# Designing a minibinder for a DUF6869 domain, one mutation at a time

The target is a DUF6869 domain-containing protein from *Sphingomonas*, and the binder is a 68-residue, three-helix minibinder.

Target sequence: MQLSVKEHGDDWIALQCYKSSDDAPEDVFEKGFRLDELAYDEPELAFSVIKDVVSRYAESDLFTEGQTGAKQVLGMLGAGPLETLLGENGDRVIADVEVEARADRRFFWTLACVWQNGMSDELWARVQRIVGGFVP

Starting binder sequence: SLEAFIAKRDYPAEPGESNDELAARVVDEYLASQGRTVDDISEMELLQASFKAKYLLLLARQAELRSR

Co-folded model of the target and the binder:
């Protein structure tokens, strides 16, 4: 049975709630990493799940000083699944990523946590045109 | 790179060490390997590195669990 966008998001977030990965049950770990697998195999679904997770947090919890739950979750989303998605399937998703980052400051913030890693220099330049000036 | 640095090392958590504390320690050690400290980078760069280290540590744990 295929999981919904919401169910995938729930499973990924559940893994993020553990303070120590040693405390996370093995099935929570496996379910939590399905989003990273989708970024390889089903990039359109992965992108939808990433947008769903972003939508669960308040913009005011990202554009503020100090640590917040939103920053912890969305920072990991950027450094993990979103980066994987761009590195492995960036050509398929980059136009949609650009649109979303311009429409939603929370997605913009998440994108700023992405590293180049597997992206071509050309793809990375497109990402940097959006977020490269973010660090004040 | 931070990926290569982590891949070549074993980073077991110390007793009572959270994922966030481990990631911070890893970033400190990575920077030190380059002759740098957290004072040599911006607050945003530190934040970005910390999330990346934390994600890479989760990936290592997932690979360990799958090897069983």
């Amino acid at each position: 049975m295929q999981l919904s966008v919401k169910e995938h998001g729930d499973d990924w977030i559940a893994l993020q709630c553990y303070k120590s990965s040693d405390d996370a049950p093995e099935d929570v770990f496996e379910k939590g990493f399905r989003l990273d697998e989708l970024a390889y195999d089903e990039p359109e679904l992965a992108f939808s799940v990433i947008k769903d997770v972003v939508s669960r947090y308040a913009e005011s919890d990202l554009f503020t000083e100090g640590q917040t739950g939103a920053k912890q979750v969305l920072g990991m989303l950027g450094a993990g699944p979103l980066e994987t998605l761009l590195g492995e399937n960036g050509d398929r998703v980059i136009a949609d990523v650009e649109v979303e980052a311009r429409a939603d400051r929370r997605f913009f913030w998440t994108l700023a946590c992405v590293w180049q890693n597997g992206m071509s220099d050309e793809l990375w330049a497109r990402v940097q045109r959006i977020v490269g000036g973010f660090v004040p | 790179s931070l990926e290569a640095f982590i891949a070549k090392r074993d980073y077991p958590a110390e007793p009572g060490e959270s994922n966030d504390e481990l990631a911070a320690r890893v970033v400190d050690e990575y920077l030190a390997s380059q002759g740098r400290t957290v004072d040599d980078i911006s607050e945003m760069e530190l934040l970005q590195a910390s999330f990346k280290a934390k994600y890479l540590l989760l990936l290592a744990r997932q690979a360990e669990l799958r090897s069983r």

The binder's third helix lies along a mostly helical site on the target. Target residues Phe29, Phe33, Met76, Trp109 and Trp115 give the site a greasy, aromatic character, while Asp22, Glu26, Asp36, Glu37 and Glu83 scatter negative charge around it. A stretch from Tyr18 to Ser21 meets the start of the binder's second helix.

Everything below, structures and outcomes alike, is computed by a prediction model; no assay has tested any of it. Each variant is compared with the reference, meaning the best design so far.

## 1. Glu17Ala

Q: Glu17 sits in the binder loop before helix 2 and makes only slight contact with target Ser20. Would Glu17Ala help or hurt the predicted interaction with the target?

A: Hurt, according to the prediction, so the starting design remains the reference. Ala17 forms a backbone hydrogen bond to Ser20, and nearby Asn19 trades its packing on Ser21 for a hydrogen bond. These contacts don't explain the decline.

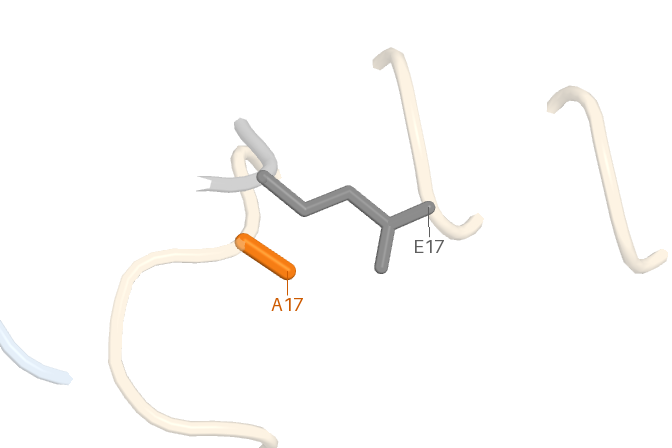
Close-up of Glu17Ala, with the old side chain in gray and the new one in orange; no target residue is close enough to be drawn in blue. Each close-up shows one of several predicted models, with close polar atoms joined by dashes; the text goes by what most predictions agree on, which may be fewer bonds.

## 2. Arg66Gln

Q: Arg66, near the end of helix 3, forms a salt bridge with target Glu37. Is predicted binding to the target diminished in the Arg66Gln variant?

A: Yes, severely diminished in the model, and the reference stands. Gln66 finds no lasting partner on the target, the whole pose shifts, and Asn19 loses its hydrogen bond to the backbone of Ser21. The likely reason is charge: neutral glutamine cannot replace the salt bridge to Glu37.

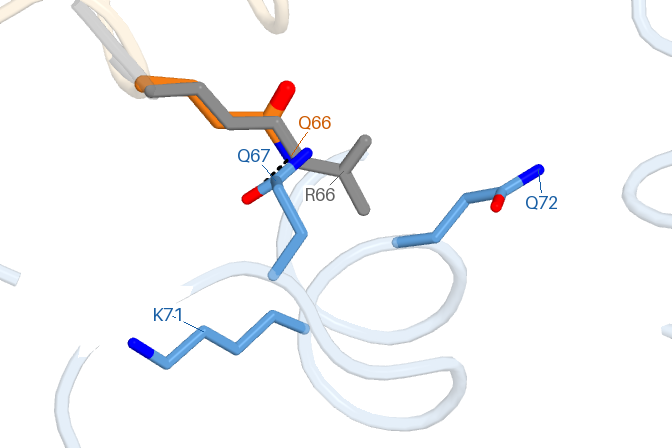
Close-up of Arg66Gln, the old binder laid onto the new pose, with target residues Gln67, Lys71 and Gln72.

## 3. Gln62Asn

Q: Gln62, on helix 3, packs against target Phe29 and Phe33. Is it true, as my colleague thinks, that the Gln62Asn variant is predicted to bind the target more poorly than the reference? I would value your opinion.

A: Yes, your colleague's view matches the prediction, and the reference is unchanged. Asn62 still packs on Phe33 but no longer on Phe29. Asparagine has the same amide on a shorter side chain, which probably costs it that second ring.

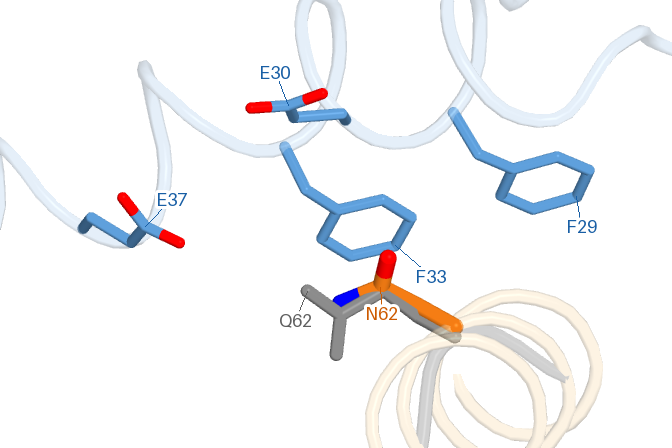
Close-up of Gln62Asn with target residues Phe29, Glu30, Phe33 and Glu37.

## 4. Leu47Ala

Q: Leu47, early in helix 3, packs on target Trp109. Describe the predicted binding consequence of the Leu47Ala variant.

A: Decline, and a large one, so the reference keeps Leu47. Ala47 has no lasting contact with the target. Phe51 also stops packing on Met76, and Lys54 loses its hydrogen bond to Gln72, though Leu2 now packs on Trp115. Alanine is probably too small to fill the space beside Trp109.

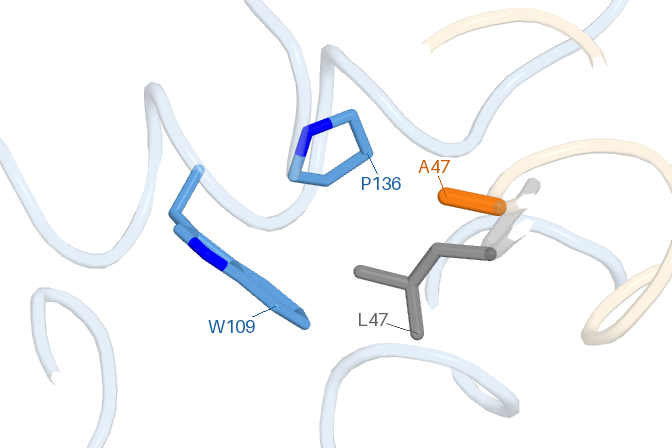
Close-up of Leu47Ala with target residues Trp109 and Pro136.

## 5. Ser18Ala + Tyr55Phe

Q: Ser18, in the loop before helix 2, lightly touches target Lys19. Tyr55, in the middle of helix 3, packs on Phe33, Met76, Ala79 and Gly80 and hydrogen-bonds to Asp36. Does Ser18Ala + Tyr55Phe strengthen or weaken the modelled complex?

A: It weakens it greatly in the prediction, and neither mutation is kept. Ala18 packs on Lys19, and Phe55 keeps the greasy contacts, adding Trp12. Arg61 even gains hydrogen bonds to the backbone of Ser21 and Ala24. What disappears is the bond to Asp36, since phenylalanine has no hydroxyl. That may be the cause, but the paired mutations can't be separated.

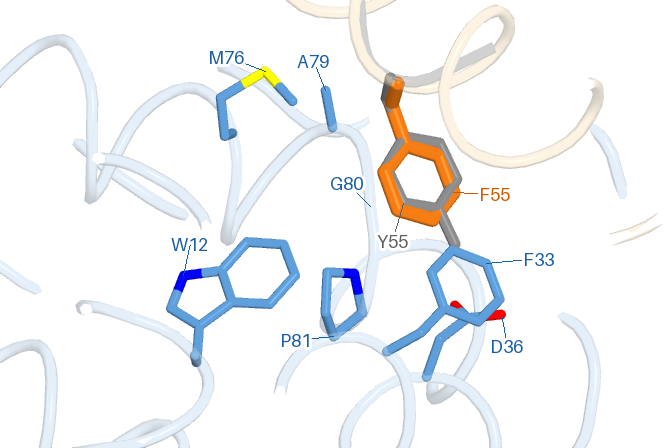
Close-up of Tyr55Phe with target residues Trp12, Phe33, Asp36, Met76, Ala79, Gly80 and Pro81.

## 6. Gln48Arg

Q: Gln48, on helix 3, hydrogen-bonds through its side chain to the backbone of target Ala112 and through its own backbone to Trp115. Does Gln48Arg favour predicted binding or disfavour it?

A: It favours it, so Arg48 is carried forward into a new reference. Arg48 keeps both bonds, adds one to the backbone of Val114, and packs on Ala112, Trp115 and Val135. Its longer side chain, with more hydrogen-bonding groups, plausibly suits this stretch of exposed backbone.

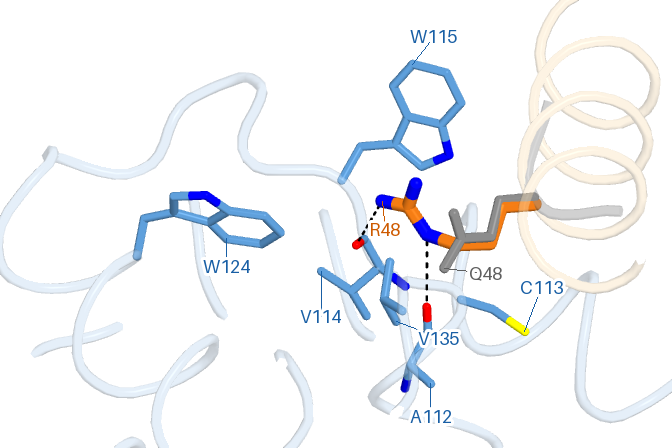
Close-up of Gln48Arg with target residues Ala112, Cys113, Val114, Trp115, Trp124 and Val135.

## 7. Lys52Arg

Q: Lys52, on helix 3, hydrogen-bonds to the backbone of target Ala79, forms a salt bridge with Glu83, and packs on Ala79 and Trp115. Would Lys52Arg help or hurt the predicted interaction?

A: Hurt, and badly, by the model's reckoning; Lys52 stays in the reference. Yet Arg52 keeps the hydrogen bond, the salt bridge and the packing on Trp115, losing only its packing on Ala79. Arginine's bulkier head group may fit less well here, but the contacts alone don't account for so large a drop.

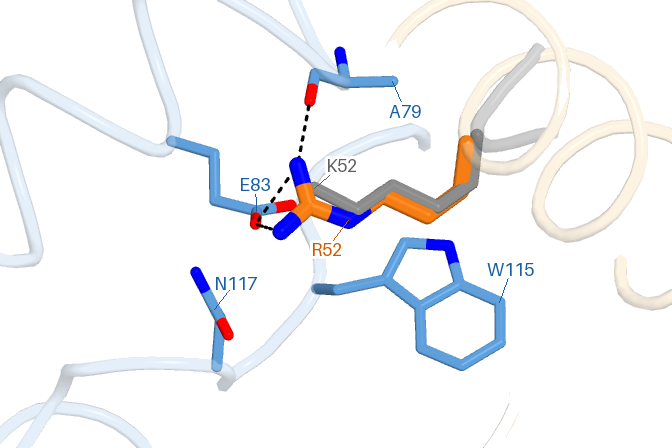
Close-up of Lys52Arg with target residues Ala79, Glu83, Trp115 and Asn117.

## 8. Ser42Asp + Arg48Glu

Q: Ser42, in the loop before helix 3, packs on target Pro136. Arg48 hydrogen-bonds to the backbone of Ala112 and Val114 and packs on Ala112, Trp115 and Val135. Is predicted binding diminished in the Ser42Asp + Arg48Glu variant?

A: Yes, very much diminished, and the reference is retained. The model no longer places the binder with any confidence, so there are no new contacts to interpret. The pair adds one negative charge and reverses a positive one, a plausible source of trouble, but the two effects can't be told apart.

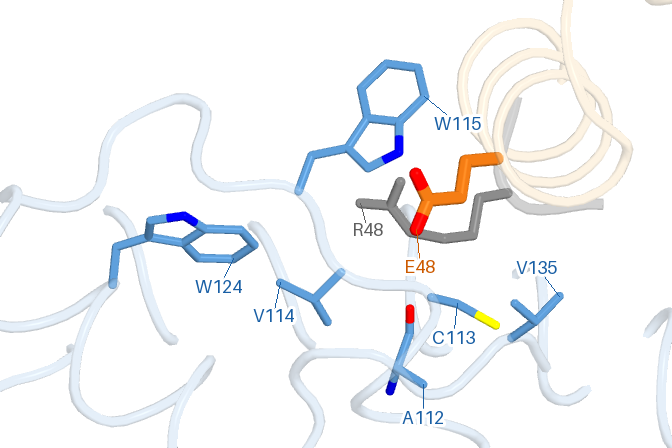
Close-up of Arg48Glu with target residues Ala112, Cys113, Val114, Trp115, Trp124 and Val135.

## 9. Glu3Asp + Ser42Ala

Q: Glu3, on helix 1, grazes target Asn117, while Ser42 packs on Pro136. Is it true, as my colleague thinks, that the Glu3Asp + Ser42Ala variant is predicted to bind more poorly than the reference? I would value your opinion.

A: Yes, I agree with your colleague: the prediction is far poorer, and both original residues stay. Asp3 makes only glancing contact with Trp115 and Asn117, and Ala42 loses Pro136. Farther away, Asn19 gives up its hydrogen bonds to Lys19 and Ser21. Neither small mutation obviously explains that, and the pair leaves the blame unassigned.

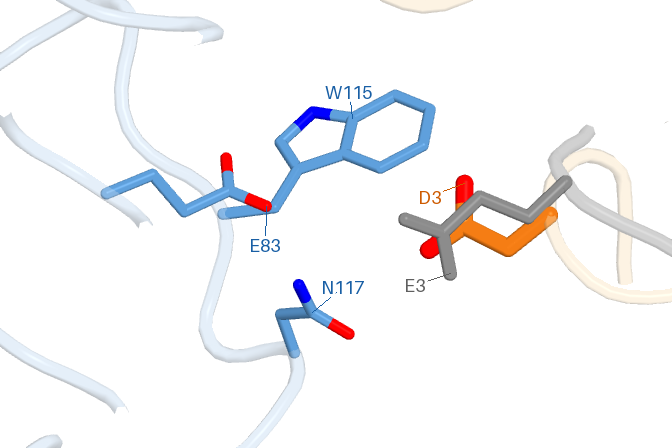
Close-up of Glu3Asp with target residues Glu83, Trp115 and Asn117.

## 10. Asn19Arg + Phe51Tyr

Q: Asn19, at the start of helix 2, hydrogen-bonds with target Lys19 backbone to backbone, reaches the backbone of Ser21 with its side chain, and packs on Lys19, Ser20 and Ser21. Phe51, on helix 3, packs on Lys71, Gln72, Gly75, Met76, Trp109 and Cys113. Describe the predicted binding consequence of the Asn19Arg + Phe51Tyr variant.

A: Decline, again a large one, leaving the reference as it was. The pose shifts, Arg19 has no lasting contact, and Tyr51 merely grazes Met76. Tyrosine's hydroxyl may be unwelcome in Phe51's greasy surroundings, and arginine is much larger than asparagine, but the responsibility can't be divided.

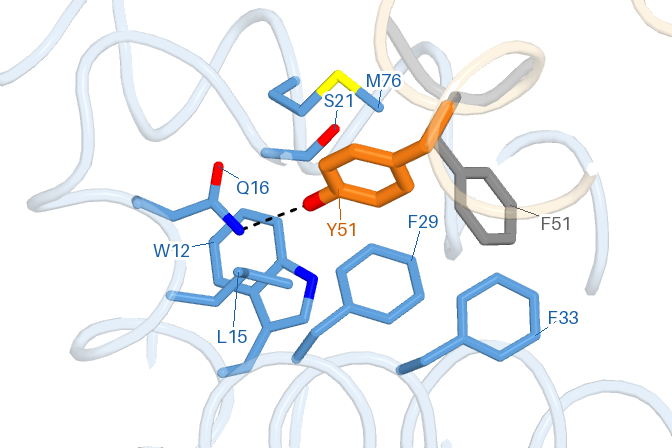
Close-up of Phe51Tyr, the old binder laid onto the new pose, with target residues Trp12, Leu15, Gln16, Ser21, Phe29, Phe33 and Met76.

## 11. Ala49Ile + Leu65Arg

Q: Ala49, on helix 3, only brushes target Trp115. Leu65, near that helix's far end, packs on Glu26 and Phe29. Does Ala49Ile + Leu65Arg strengthen or weaken the modelled complex?

A: It strengthens it, by prediction, and both mutations join the reference. Ile49 packs on Trp115. Arg65 forms a salt bridge with Glu26, hydrogen-bonds to the backbone of Ser21 and Ala24, and still packs on Phe29. More greasy surface in one place and a charge opposite Glu26 in the other both make sense, but their shares of the gain are unknown.

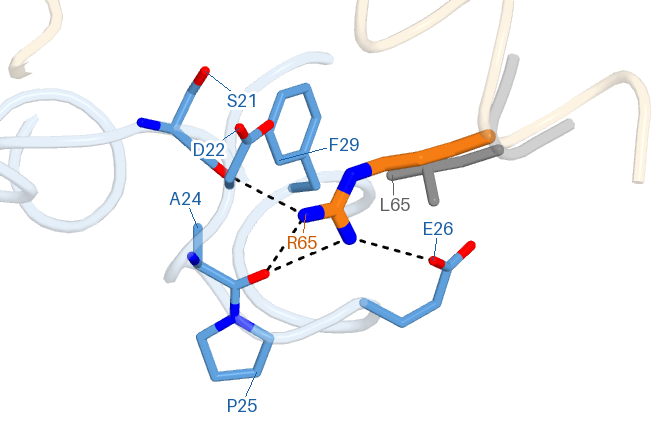
Close-up of Leu65Arg with target residues Ser21, Asp22, Ala24, Pro25, Glu26 and Phe29.

## 12. Arg65Glu

Q: Arg65 now pairs with target Glu26, hydrogen-bonds to the backbone of Ser21 and Ala24, and packs on Phe29. Does Arg65Glu favour predicted binding or disfavour it?

A: It disfavours it, and Arg65 remains in the reference. Glu65 still packs on Phe29 but sits near Glu26 with the same charge. Elsewhere, Glu43 gains a salt bridge with Lys71, evidently without making up the loss. Repulsion in place of attraction is the likely reason.

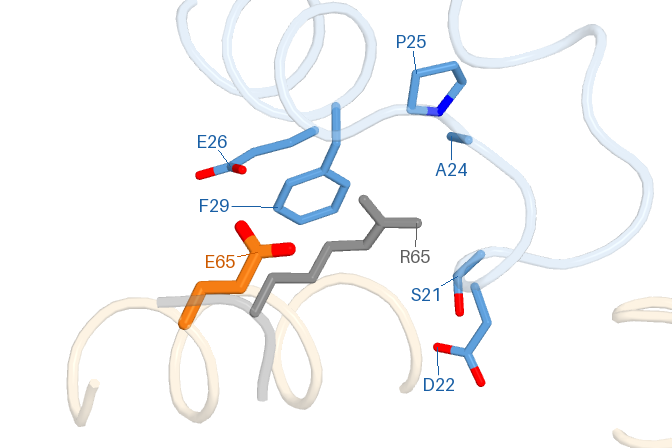
Close-up of Arg65Glu with target residues Ser21, Asp22, Ala24, Pro25, Glu26 and Phe29.

## 13. Glu43Trp + Arg48Val

Q: Glu43, at the start of helix 3, barely reaches target Pro136. Arg48 hydrogen-bonds to the backbone of Ala112 and Val114, packs on Trp115, and bonds to it through its own backbone. Would Glu43Trp + Arg48Val help or hurt the predicted interaction?

A: Hurt, by a wide margin in the model, so the reference is not altered. Trp43 finds no steady contact, and Val48 keeps only the packing on Trp115. Valine's side chain cannot hydrogen-bond, which may matter beside that exposed backbone, though the tryptophan could be contributing too.

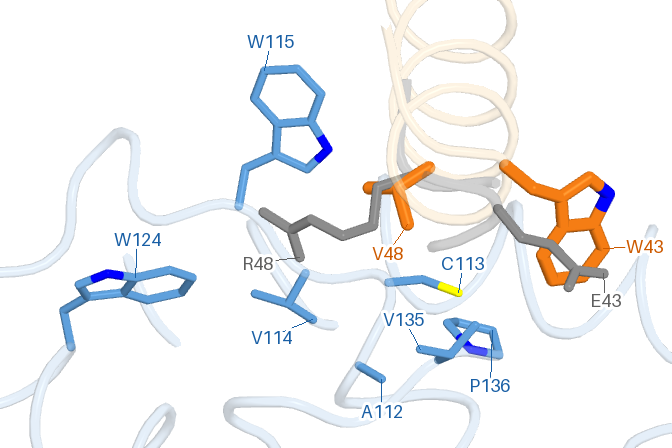
Close-up of Arg48Val and Glu43Trp with target residues Ala112, Cys113, Val114, Trp115, Trp124, Val135 and Pro136.

## 14. Asn19Asp + Gln62Arg

Q: Asn19 hydrogen-bonds to target Tyr18, Lys19 and Ser21 and packs on Lys19, Ser20 and Ser21. Gln62 packs on Phe29 and Phe33. Is predicted binding diminished in the Asn19Asp + Gln62Arg variant?

A: No, it is essentially undiminished, but with no gain the reference stays put. Asp19 keeps its bonds to Lys19 and Ser21 while losing the one to Tyr18. Arg62 keeps both rings and adds a salt bridge with Glu37. Leu47, however, stops packing on Trp109, and Leu58 on Met76. Gains and losses may roughly cancel.

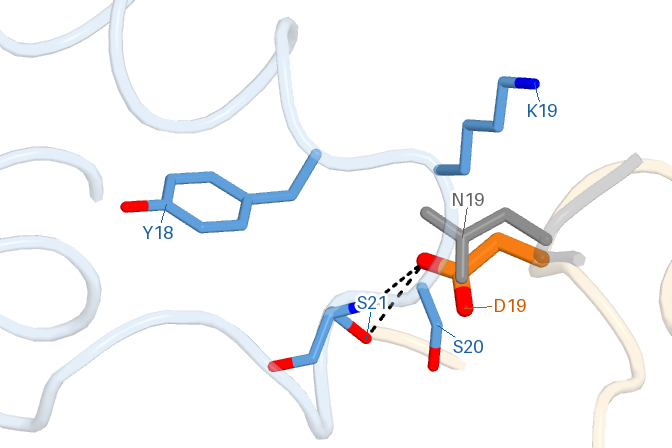
Close-up of Asn19Asp with target residues Tyr18, Lys19, Ser20 and Ser21.

## 15. Arg65Lys

Q: Arg65 combines a salt bridge to target Glu26 with hydrogen bonds to the backbone of Ser21 and Ala24 and packing on Phe29. Is it true, as my colleague thinks, that the Arg65Lys variant is predicted to bind more poorly than the reference? I would value your opinion.

A: Yes, the prediction sides with your colleague, and Arg65 is kept. Lys65 forms salt bridges with Glu26 and Glu30 but loses both backbone hydrogen bonds and the packing on Phe29. Positive charge alone seems insufficient; arginine's larger head group offers more ways to hydrogen-bond.

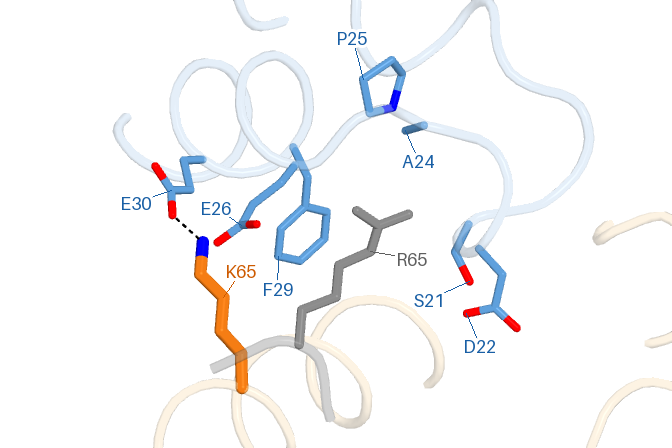
Close-up of Arg65Lys with target residues Ser21, Asp22, Ala24, Pro25, Glu26, Phe29 and Glu30.

## 16. Arg61Lys

Q: Arg61, on helix 3, forms a salt bridge with target Asp22 and packs on Phe29. Describe the predicted binding consequence of the Arg61Lys variant.

A: None, or close to it, and the reference keeps Arg61. Lys61 retains both the salt bridge and the packing, while Asn19 loses one hydrogen bond to Ser21. Either positive side chain appears able to do this job.

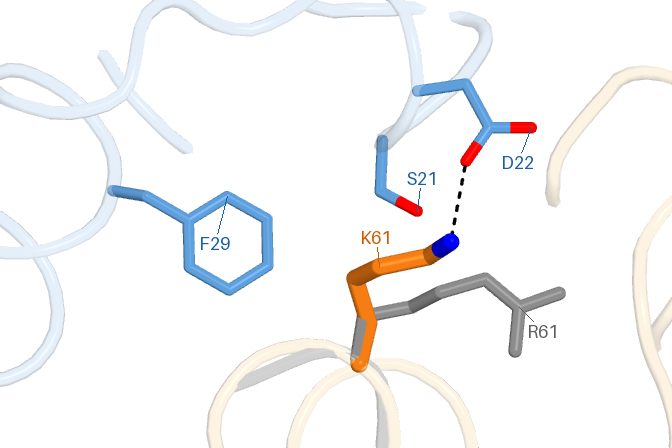
Close-up of Arg61Lys with target residues Ser21, Asp22 and Phe29.

## 17. Gln62Arg

Q: Gln62 packs on target Phe29 and Phe33, and here it changes alone. Does Gln62Arg strengthen or weaken the modelled complex?

A: It does neither to any clear extent, so Gln62 stays in the reference. Arg62 keeps both rings and gains salt bridges with Glu30 and Glu37, and Arg66 also reaches Glu30. Leu58 loses its packing on Met76, which may offset the added charge pairing.

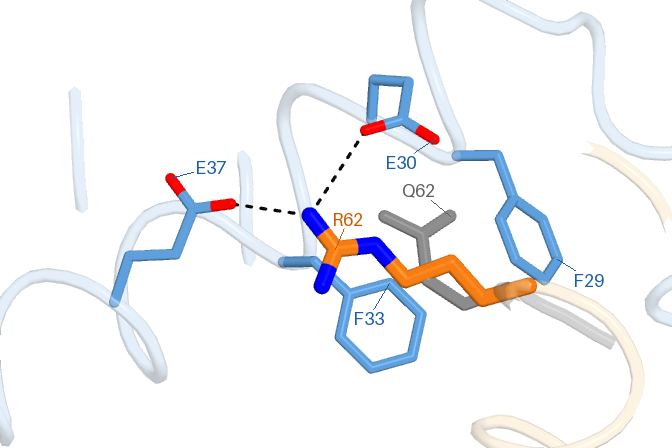
Close-up of Gln62Arg with target residues Phe29, Glu30, Phe33 and Glu37.

## 18. Ala13Asn + Asn19Asp

Q: Ala13, in the loop between helices 1 and 2, barely touches target Asp22. Asn19 hydrogen-bonds to Tyr18, Lys19 and Ser21. Does Ala13Asn + Asn19Asp favour predicted binding or disfavour it?

A: Neither, it seems, and the reference is not replaced. Asn13 makes only faint contact with Ser20 and Asp22. Asp19 holds on to Lys19 and Ser21 but not Tyr18. Leu47 and Leu58 again lose their packing on Trp109 and Met76, yet the predicted outcome barely moves.

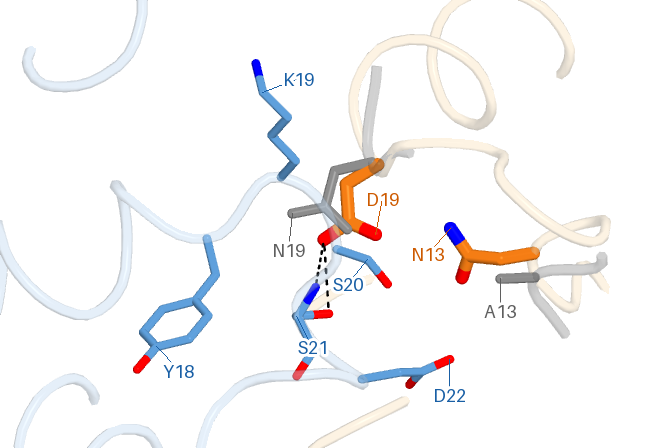
Close-up of Asn19Asp and Ala13Asn with target residues Tyr18, Lys19, Ser20, Ser21 and Asp22.

## The final design

The best design overall is the reference set by Ala49Ile + Leu65Arg, which also carries Gln48Arg. With these three mutations, it is predicted to be far better than the starting binder, and the model is confident of its interface.

Final binder sequence: SLEAFIAKRDYPAEPGESNDELAARVVDEYLASQGRTVDDISEMELLRISFKAKYLLLLARQAERRSR

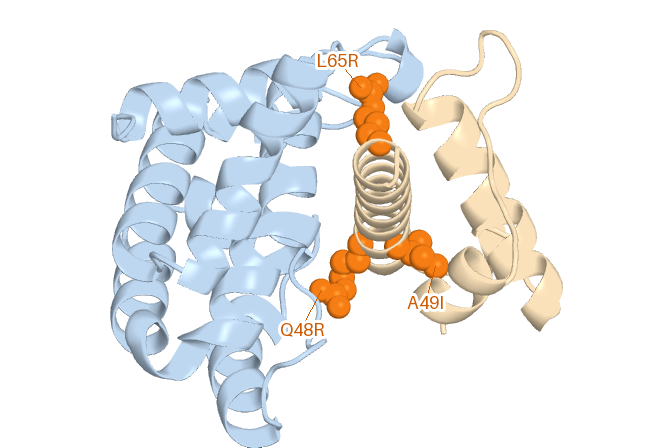
The whole final complex, with the target in pale blue, the binder in pale orange, and the side chains that differ from the start as orange spheres.

## What this target wants from a binder

The predictions favor a third helix with a greasy middle and positive charge toward its far end. Leu47 needs bulk to cover Trp109; alanine is too small. Phe51 and Tyr55 fill the pocket around Met76, and Tyr55 also bonds to Asp36. Replacing either went badly, but only alongside a second mutation, so these two lessons are tentative.

Position 48 favors a long side chain that can hydrogen-bond to the backbone of Ala112 and Val114. Arginine beats glutamine there, while glutamate and valine appeared only in poor pairs. Lysine is preferred to arginine at 52, for reasons the contacts leave unclear. Ile49 adds packing on Trp115, but its own share of the gain was never isolated.

Near the acidic patch, position 65 favors arginine over both lysine and glutamate, and Arg66 matters for its salt bridge to Glu37. Position 61 accepts arginine or lysine. Position 62 accepts glutamine or arginine, but asparagine is too short.

At 19, a small polar residue suits the Tyr18 to Ser21 stretch. Aspartate was tolerated in two pairs, and arginine appeared only in a poor one. Glu17 is best left alone, even though its contacts don't show why.

Above all, the predictions advise against placing negative charge beside Glu26, trimming the side chains that cover the aromatic residues, and giving up the salt bridge to Glu37.